Shaping an antibody Fv against a fish ASC protein

A surface crowded with charged side chains, with a small nonpolar patch among them, asks a binder to cover the patch while finding partners for the charges it takes out of water. Here that surface belongs to apoptosis-associated speck-like protein containing a CARD (ASC) from Clupeoidei. All structures and outcomes below come from computational prediction, not measurement.

Target sequence: MAVNSLDLLFRTLDDLESEDLKRFRTYLFDSEGNMEGFEPIPKGKLEDSDATDVASKMKEAYGGEGSVKMTLTILRKMNLNNLADKLERDAAESGKREGETVTHSTHAHV

Starting Fv, numbered sequentially along each chain: VH: EVQLVQSGAEVKKPGSSVKVSCKASGYPVNKHYLHWVRQAPGQSLEWIGYILDGLGLIDYNQKFKNRATLTVDNPTNTAYMELSSLRSEDTAFYYCVNRQKRLQYWGQGTLVTVSS VL: DIQLTQSPSTLSASVGDRVTITCRASESLDYYGADGFTWFQQKPGKAPKLLMYAVSKLHSGVPSRFSGSGSGTEFTLTISSLQPDDFATYYCQQEKNSLWSFGQGTKVEVK

Co-folded model of the target and the binder:
Amino acid sequence: MAVNSLDLLFRTLDDLESEDLKRFRTYLFDSEGNMEGFEPIPKGKLEDSDATDVASKMKEAYGGEGSVKMTLTILRKMNLNNLADKLERDAAESGKREGETVTHSTHAHV
Amino acid sequence: EVQLVQSGAEVKKPGSSVKVSCKASGYPVNKHYLHWVRQAPGQSLEWIGYILDGLGLIDYNQKFKNRATLTVDNPTNTAYMELSSLRSEDTAFYYCVNRQKRLQYWGQGTLVTVSS
Amino acid sequence: DIQLTQSPSTLSASVGDRVTITCRASESLDYYGADGFTWFQQKPGKAPKLLMYAVSKLHSGVPSRFSGSGSGTEFTLTISSLQPDDFATYYCQQEKNSLWSFGQGTKVEVK
Repeated sequence: MAVNSLDLLFRTLDDLESEDLKRFRTYLFDSEGNMEGFEPIPKGKLEDSDATDVASKMKEAYGGEGSVKMTLTILRKMNLNNLADKLERDAAESGKREGETVTHSTHAHV
Repeated sequence: EVQLVQSGAEVKKPGSSVKVSCKASGYPVNKHYLHWVRQAPGQSLEWIGYILDGLGLIDYNQKFKNRATLTVDNPTNTAYMELSSLRSEDTAFYYCVNRQKRLQYWGQGTLVTVSS
Repeated sequence: DIQLTQSPSTLSASVGDRVTITCRASESLDYYGADGFTWFQQKPGKAPKLLMYAVSKLHSGVPSRFSGSGSGTEFTLTISSLQPDDFATYYCQQEKNSLWSFGQGTKVEVK
């Protein structure tokens, strides 16, 4: 469960251009970018962080589900709605796959 | 800028193991997806798995899950794919592939030949 | 788990022809916005060469006679006027959830 959230988070952040990732980090440390109940990540921890570092720090601060919710909120505030829609759909699909029963379960492709 | 240089061709006997290296330059290999793909001569491409070492993420094609091992050596910026219990059907070109920013950067390929 | 089926498996064509290759996915690949659907060109003895990414975006240095389109389960690669350099095998690829799969390939050969 937590591993799937981190994969989803990183894939989303990795698709951001450098300037958008910089804006994203600003929302993480700026109080105006935060959701209710989520504390901002200190600016010093985010300075020059790449997508891997940001993903790791968000998971530490907000947990798996919290990181996805925070990312959705920030992407919407940045008007990156296509990317937010993709993340929202991918998160719903991951939950569906984890709920599958049984005997014939494959993640591999031919 | 981004380059992946793989180890040289290998000739192996059935039942043995092979470890293919993939040295990255131009980026830290542990901070991006590194996929492994193979292609038997005259056949289609086949995904083996991926590793994103900096986040502890690893996943495999179910076909290879019990035989393939993906690792990263961060000090040397080098990734490895080990395939055990080799069979003649494992004769293929093996590629490491860096995925970032929706683009893919491919290594030059490593021919692994499995024969008696 | 996503299977990609290309058609045709082999295509005979002449220089100047319009060539269309189809790739069908076993489940929808719909993403809002461009995503990891990719086409490759491969010539004998060489590694696959990235041709198109994000369904319809040309990779650097790829001629504009190549175009890609599609959504859901159906994707196409079109070569508007086939050139001698275009005789090769073409593969489609999907990256949903970082779990890759490839089509079986379409060989474009001289008529």

At the start, heavy-chain CDR-H2 leucines lie around target Phe10, basic heavy-chain residues meet target Asp14, Asp15, Asp50 and Asp53, and the light chain reaches target residues from Asp85 to Glu93. Each step alters the template, meaning the best design so far.

The first step changes heavy-chain Leu55 to Gln and light-chain Tyr31 to Lys, and the design ranks far lower. The leucine rests against target Leu6, Phe10, Thr52 and Ser56, and the tyrosine against target Lys86 and Arg89. The variant cannot be placed reliably. A polar amide on the nonpolar patch, or a lysine beside positive charges, could be responsible.

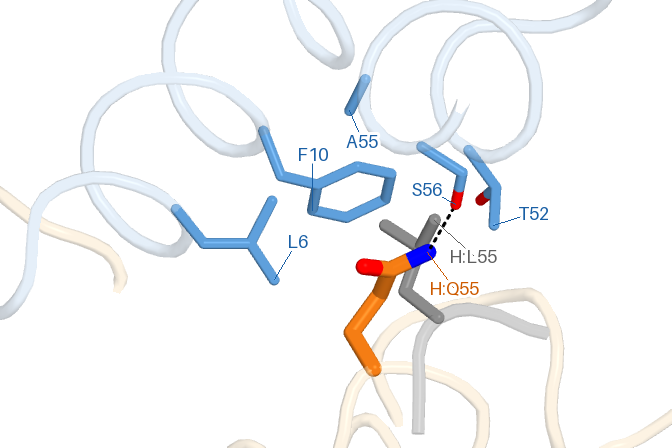
Heavy-chain Leu55 to Gln near target Leu6, Phe10 and Thr52, with the old side chain gray, the new one orange and target residues blue. Only one of the repeated predictions is pictured each time, with dashes for its possible hydrogen bonds; the text counts only contacts that most of the models share.

Changing light-chain Asp35 to Val ranks far worse. The aspartate forms a salt bridge with target Lys86, which valine cannot make. Losing that pairing may be why no dependable binding arrangement emerges.

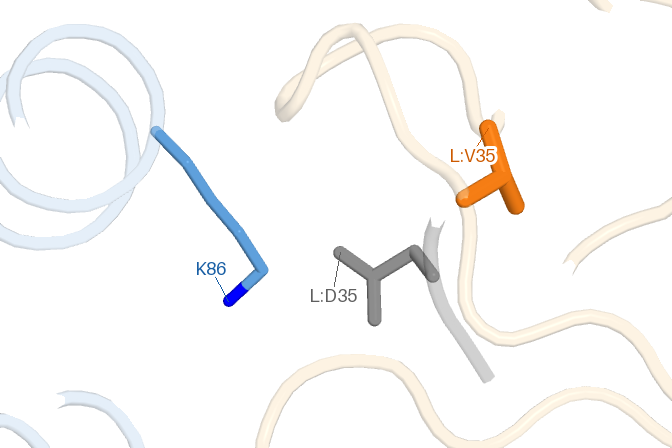
Light-chain Asp35 to Val, overlaid on the earlier pose beside target Lys86.

With heavy-chain Lys31 to Trp and heavy-chain Leu57 to Ile, the design ranks lower. Tryptophan hydrogen-bonds to target Asp50 but gives up the lysine's salt bridges to target Asp50 and Asp53, and the binder shifts. Isoleucine keeps the contact with target Asp7, making the lost charge the likelier cause.

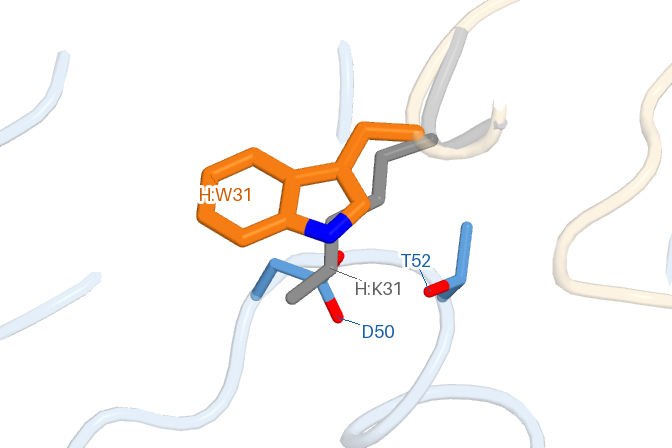
Heavy-chain Lys31 to Trp near target Asp50 and Thr52, with the old binder overlaid on the new pose.

Light-chain Trp100 to Leu leaves the ranking about level. Neither side chain touches the target consistently, so the large ring seems dispensable, although the pose moves. The template keeps tryptophan.

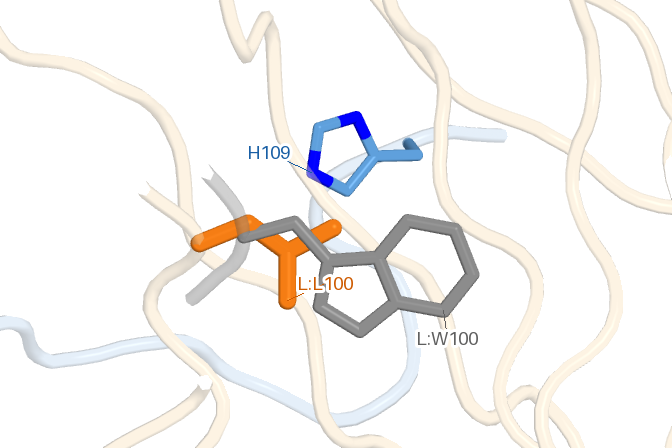
Light-chain Trp100 to Leu, shown with target His109.

Pairing light-chain Leu29 to Ile with light-chain Lys96 to Asp ranks far lower. The leucine has no lasting target contact, whereas the lysine pairs with target Glu93. Aspartate would turn that attraction into repulsion, a plausible cause, though the variant's structure is too uncertain to confirm it.

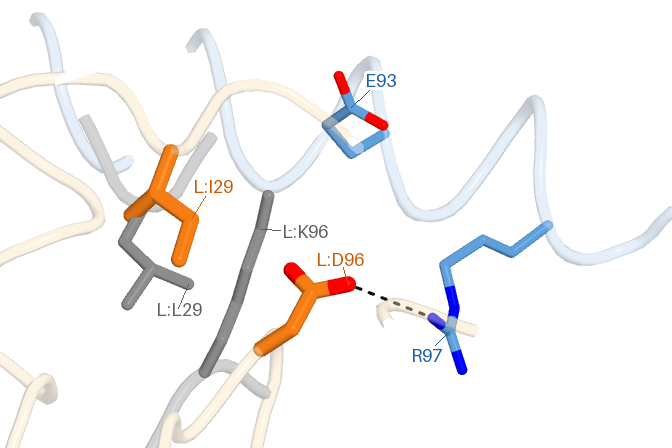
Light-chain Lys96 to Asp and Leu29 to Ile, with target Glu93 and Arg97.

When light-chain Ser98 changes to Gln, the design ranks far worse. Serine only grazes target Asp7 and Arg11, yet glutamine leaves no credible model of the complex. There may be little room for a longer side chain.

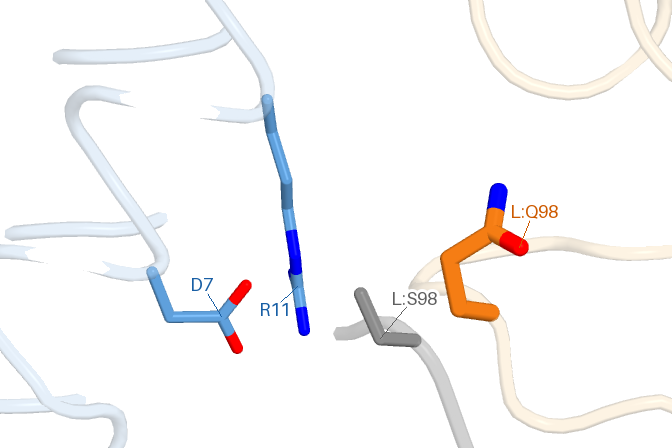
Light-chain Ser98 to Gln beside target Asp7 and Arg11.

Light-chain Tyr32 to Gly with light-chain Ser56 to Asp ranks higher, and both changes enter the template. Tyrosine's packing against target Asp85 gives way to a hydrogen bond from the glycine backbone to target Asp90, perhaps helped by glycine's flexibility. Light-chain position 56 has no steady contact before or after, but its share cannot be separated.

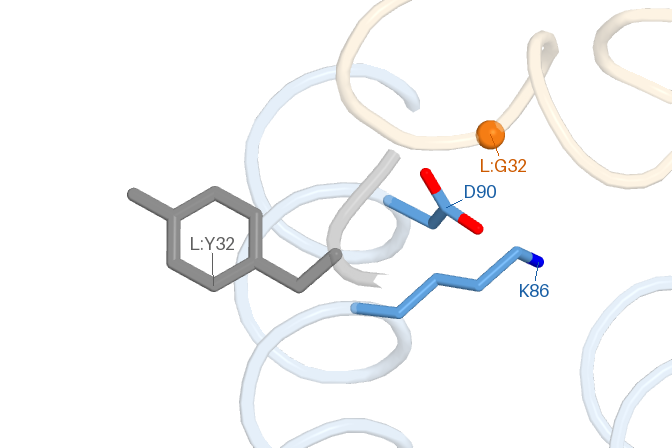
Light-chain Tyr32 to Gly near target Lys86 and Asp90, with the old binder overlaid on the new pose.

Heavy-chain Asp59 to Ile plus light-chain Tyr31 to Asp ranks about the same, so the template stands. Heavy-chain position 59 only brushes the target either way. The new aspartate keeps the tyrosine's contact with target Arg89 but approaches the like charge of target Glu93, and the shifted pose loses the bond to target Asp90. Gains and costs may cancel.

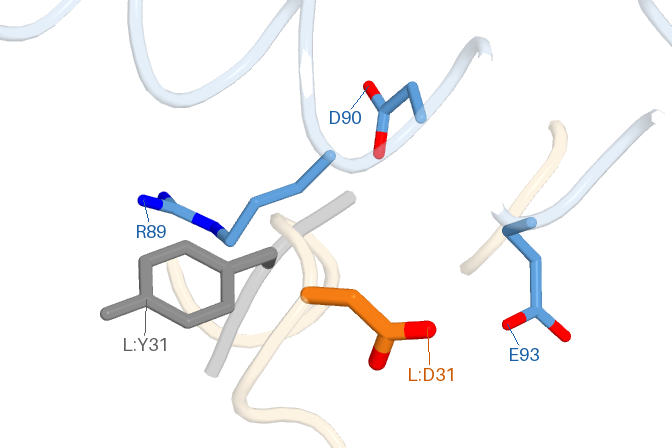
Light-chain Tyr31 to Asp among target Arg89, Asp90 and Glu93.

The change of light-chain Ser98 to Glu ranks far lower. In this template, serine hydrogen-bonds to target Asp7. Glutamate lies against target Arg11 instead, and the binder moves, losing links to target Asp15 and Asp90. As with glutamine, length may be the problem, here compounded by an acid near an acid.

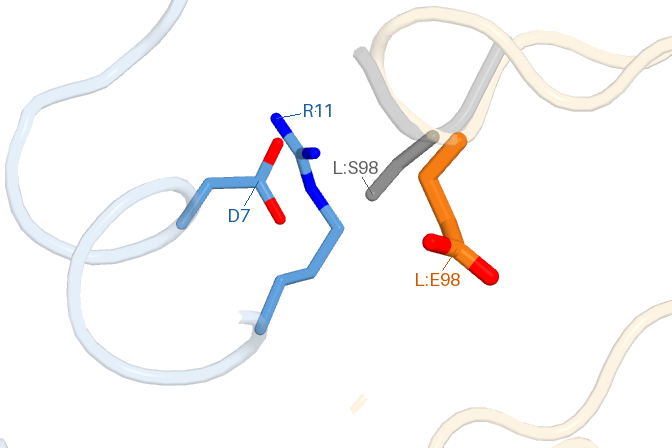
Light-chain Ser98 to Glu beside target Asp7 and Arg11.

Together, heavy-chain Lys31 to Ser and heavy-chain Tyr33 to Lys rank worse. Serine retains the backbone hydrogen bond to target Thr52 but not the bridges to target Asp50 and Asp53. The new lysine pairs with target Asp7, yet sacrifices the ring's packing against target Phe10 and Arg11 and brings positive charge near that arginine. Heavy-chain Arg99 also loses its salt bridges as the pose shifts. Either change could carry the cost.

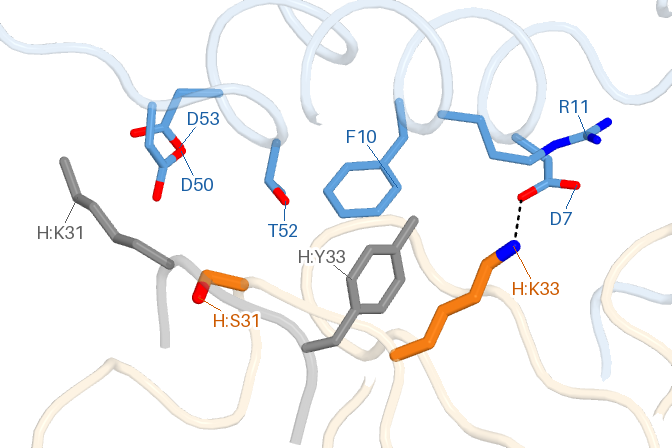
Heavy-chain Lys31 to Ser and Tyr33 to Lys, with target Asp7, Phe10, Arg11, Asp50 and Asp53.

Heavy-chain Leu55 to Trp ranks far below the template. Leucine nestles among target Leu6, Phe10, Thr52, Ala55 and Ser56, while the variant finds no reliable placement. Both residues are hydrophobic, which suggests that size and shape matter here.

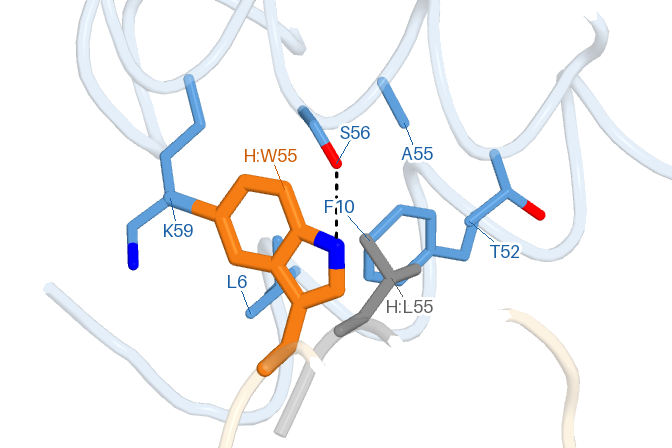
Heavy-chain Leu55 to Trp among target Leu6, Phe10, Thr52, Ala55 and Ser56.

Light-chain Ser98 to Gln, now made on the current template, ranks far worse. Serine's hydrogen bond to target Asp7 is at stake, and the variant's pose is again uncertain. Glutamine is neutral, so charge alone cannot explain this position's sensitivity.

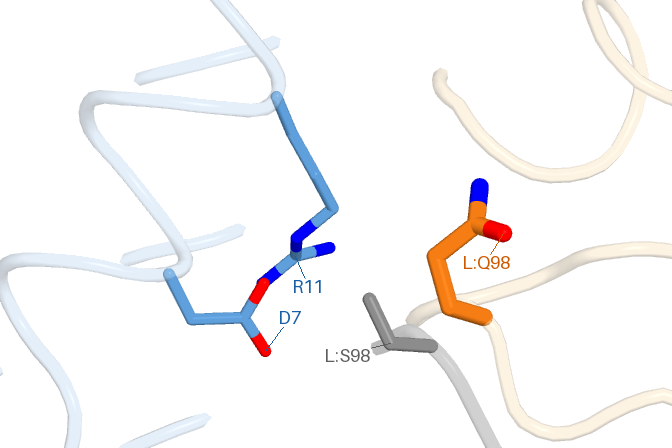
Light-chain Ser98 to Gln, with target Asp7 and Arg11.

A step combining heavy-chain Leu52 to Met and heavy-chain Leu57 to Ala ranks far lower. Methionine still meets target Phe10 and adds target Thr52, but alanine loses the leucine's contacts with target Asn4, Leu6 and Asp7. The binder shifts, and heavy-chain Arg99 parts from target Asp14 and Asp15. Lost packing is a likely cause, though methionine may contribute.

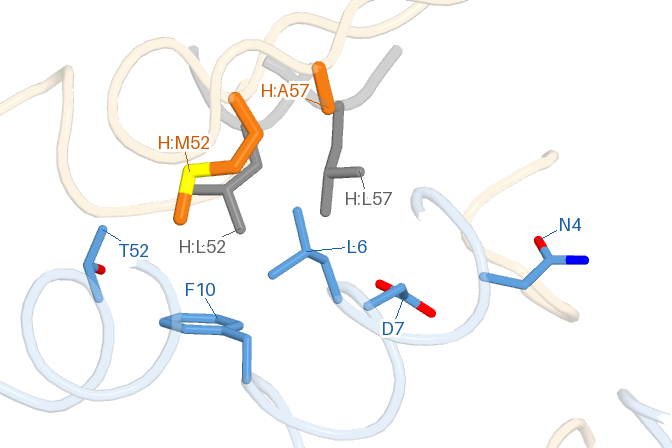
Heavy-chain Leu57 to Ala and Leu52 to Met, with target Asn4, Leu6, Asp7, Phe10 and Thr52.

Light-chain Gly32 to Trp ranks roughly even, and glycine stays. Packing against target Lys86 and Arg89 replaces the backbone bond to target Asp90. Since a large ring is tolerated, the earlier gain with glycine is unlikely to reflect simple removal of bulk.

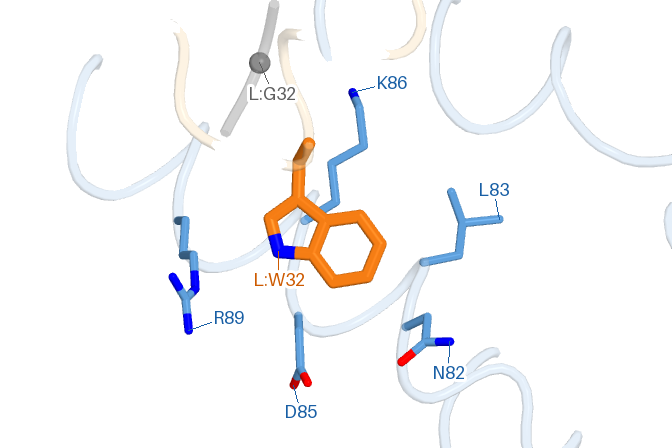
Light-chain Gly32 to Trp near target Lys86 and Arg89, with the old binder overlaid on the new pose.

With heavy-chain Leu52 to Trp, the design ranks far worse. Leucine sits against target Phe10, and no trustworthy pose is found with tryptophan. The bulky ring probably crowds this part of the interface.

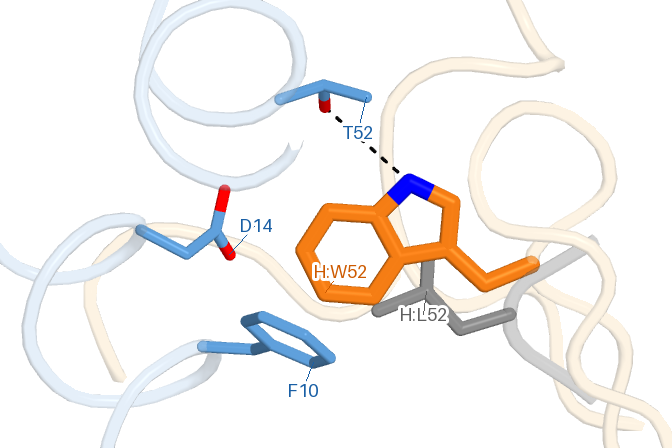
Heavy-chain Leu52 to Trp near target Phe10, Asp14 and Thr52.

Heavy-chain Gly54 to Leu ranks better and joins the template. Glycine hardly reaches target Thr52, whereas leucine packs against it, plausibly extending the nonpolar contact. In the adjusted pose, heavy-chain Arg102 gains a salt bridge to target Asp15, while heavy-chain Arg99 loses its bridges and heavy-chain Lys101 loses the bond from its backbone to target Asp14.

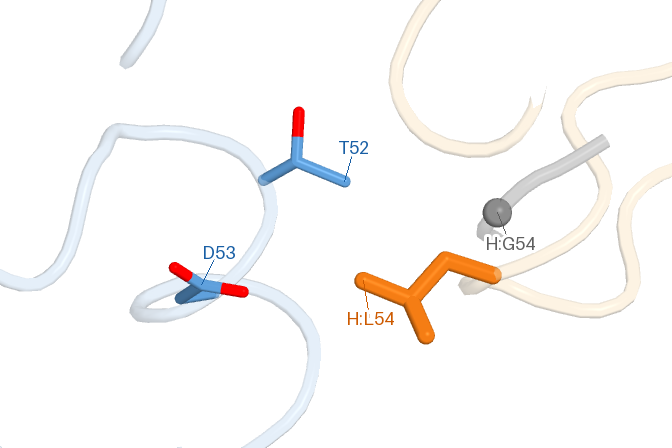
Heavy-chain Gly54 to Leu beside target Thr52 and Asp53.

Changing heavy-chain Tyr33 to Trp and heavy-chain Lys101 to Ser ranks far lower. The tyrosine hydrogen-bonds to target Asp7 and lies against target Phe10 and Arg11, and the lysine bonds to the backbone of target Asp14. Tryptophan lacks the hydroxyl and serine lacks the reach, so either might explain why the complex is no longer modelled with confidence.

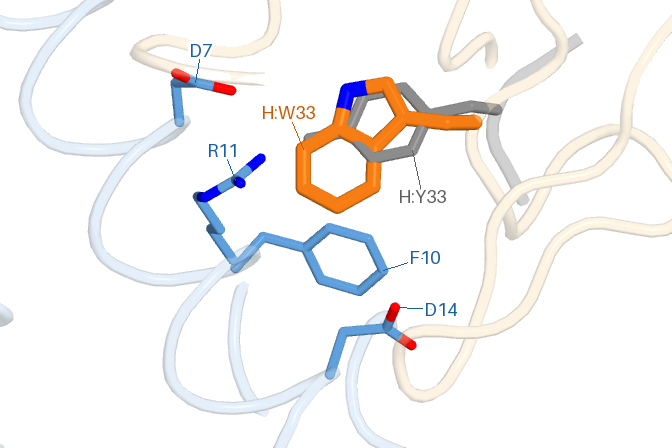
Heavy-chain Tyr33 to Trp among target Asp7, Phe10, Arg11 and Asp14.

Heavy-chain Asp59 to Ile with light-chain Ala34 to Gly ranks higher, and both are kept. Neither position contacts the target steadily before or after, so the effect appears indirect and cannot be assigned to one change. Heavy-chain Tyr50 gains a hydrogen bond to target Asp7, heavy-chain Leu54 reaches target Ser56, and the light-chain Gly32 backbone bonds to target Arg11. Light-chain Asp35 no longer sits near the like charge of target Asp15, although heavy-chain Leu55 lets go of target Leu6 and Thr52.

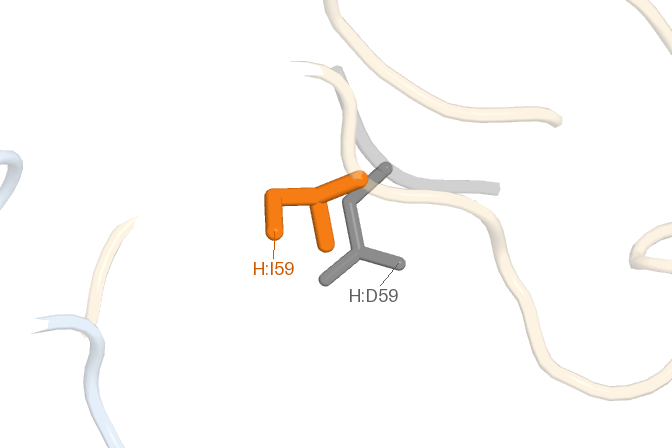
Heavy-chain Asp59 to Ile, with no target residue near enough to draw.

The best design carries heavy-chain Gly54 to Leu and Asp59 to Ile, with light-chain Tyr32 to Gly, Ala34 to Gly and Ser56 to Asp. It ranks far higher than the start, and its interface is confidently predicted.

Final sequence: VH: EVQLVQSGAEVKKPGSSVKVSCKASGYPVNKHYLHWVRQAPGQSLEWIGYILDLLGLIIYNQKFKNRATLTVDNPTNTAYMELSSLRSEDTAFYYCVNRQKRLQYWGQGTLVTVSS VL: DIQLTQSPSTLSASVGDRVTITCRASESLDYGGGDGFTWFQQKPGKAPKLLMYAVDKLHSGVPSRFSGSGSGTEFTLTISSLQPDDFATYYCQQEKNSLWSFGQGTKVEVK

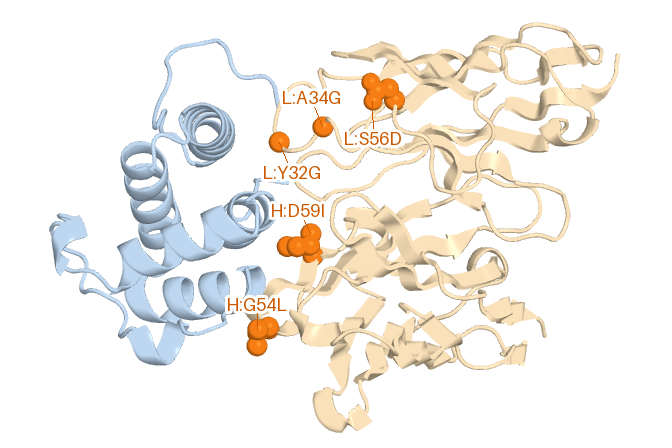
The final complex, with the target pale blue, the binder pale orange and side chains that differ from the start as orange spheres.

The predictions favor medium-sized aliphatic side chains over the patch around target Leu6, Phe10, Thr52 and Ser56, supplied by leucines at heavy-chain positions 52, 54, 55 and 57. Beside it, they favor hydroxyl groups for target Asp7, from heavy-chain Tyr33 and Tyr50 and light-chain Ser98. Around the rim, positive charges meet target acids: heavy-chain Lys31 with Asp50 and Asp53, heavy-chain Lys101 and Arg102 with Asp14 and Asp15, and light-chain Lys96 with Glu93. Light-chain positions 32 and 100 appear more permissive.

The predictions disfavor tryptophan at heavy-chain 52 or 55, glutamine or glutamate at light-chain 98, and, at least in the starting design, valine at light-chain 35. Paired changes also argue, less directly, against shortening heavy-chain Leu57, making heavy-chain Leu55 polar, replacing heavy-chain Tyr33, or removing or reversing the charge of the rim lysines.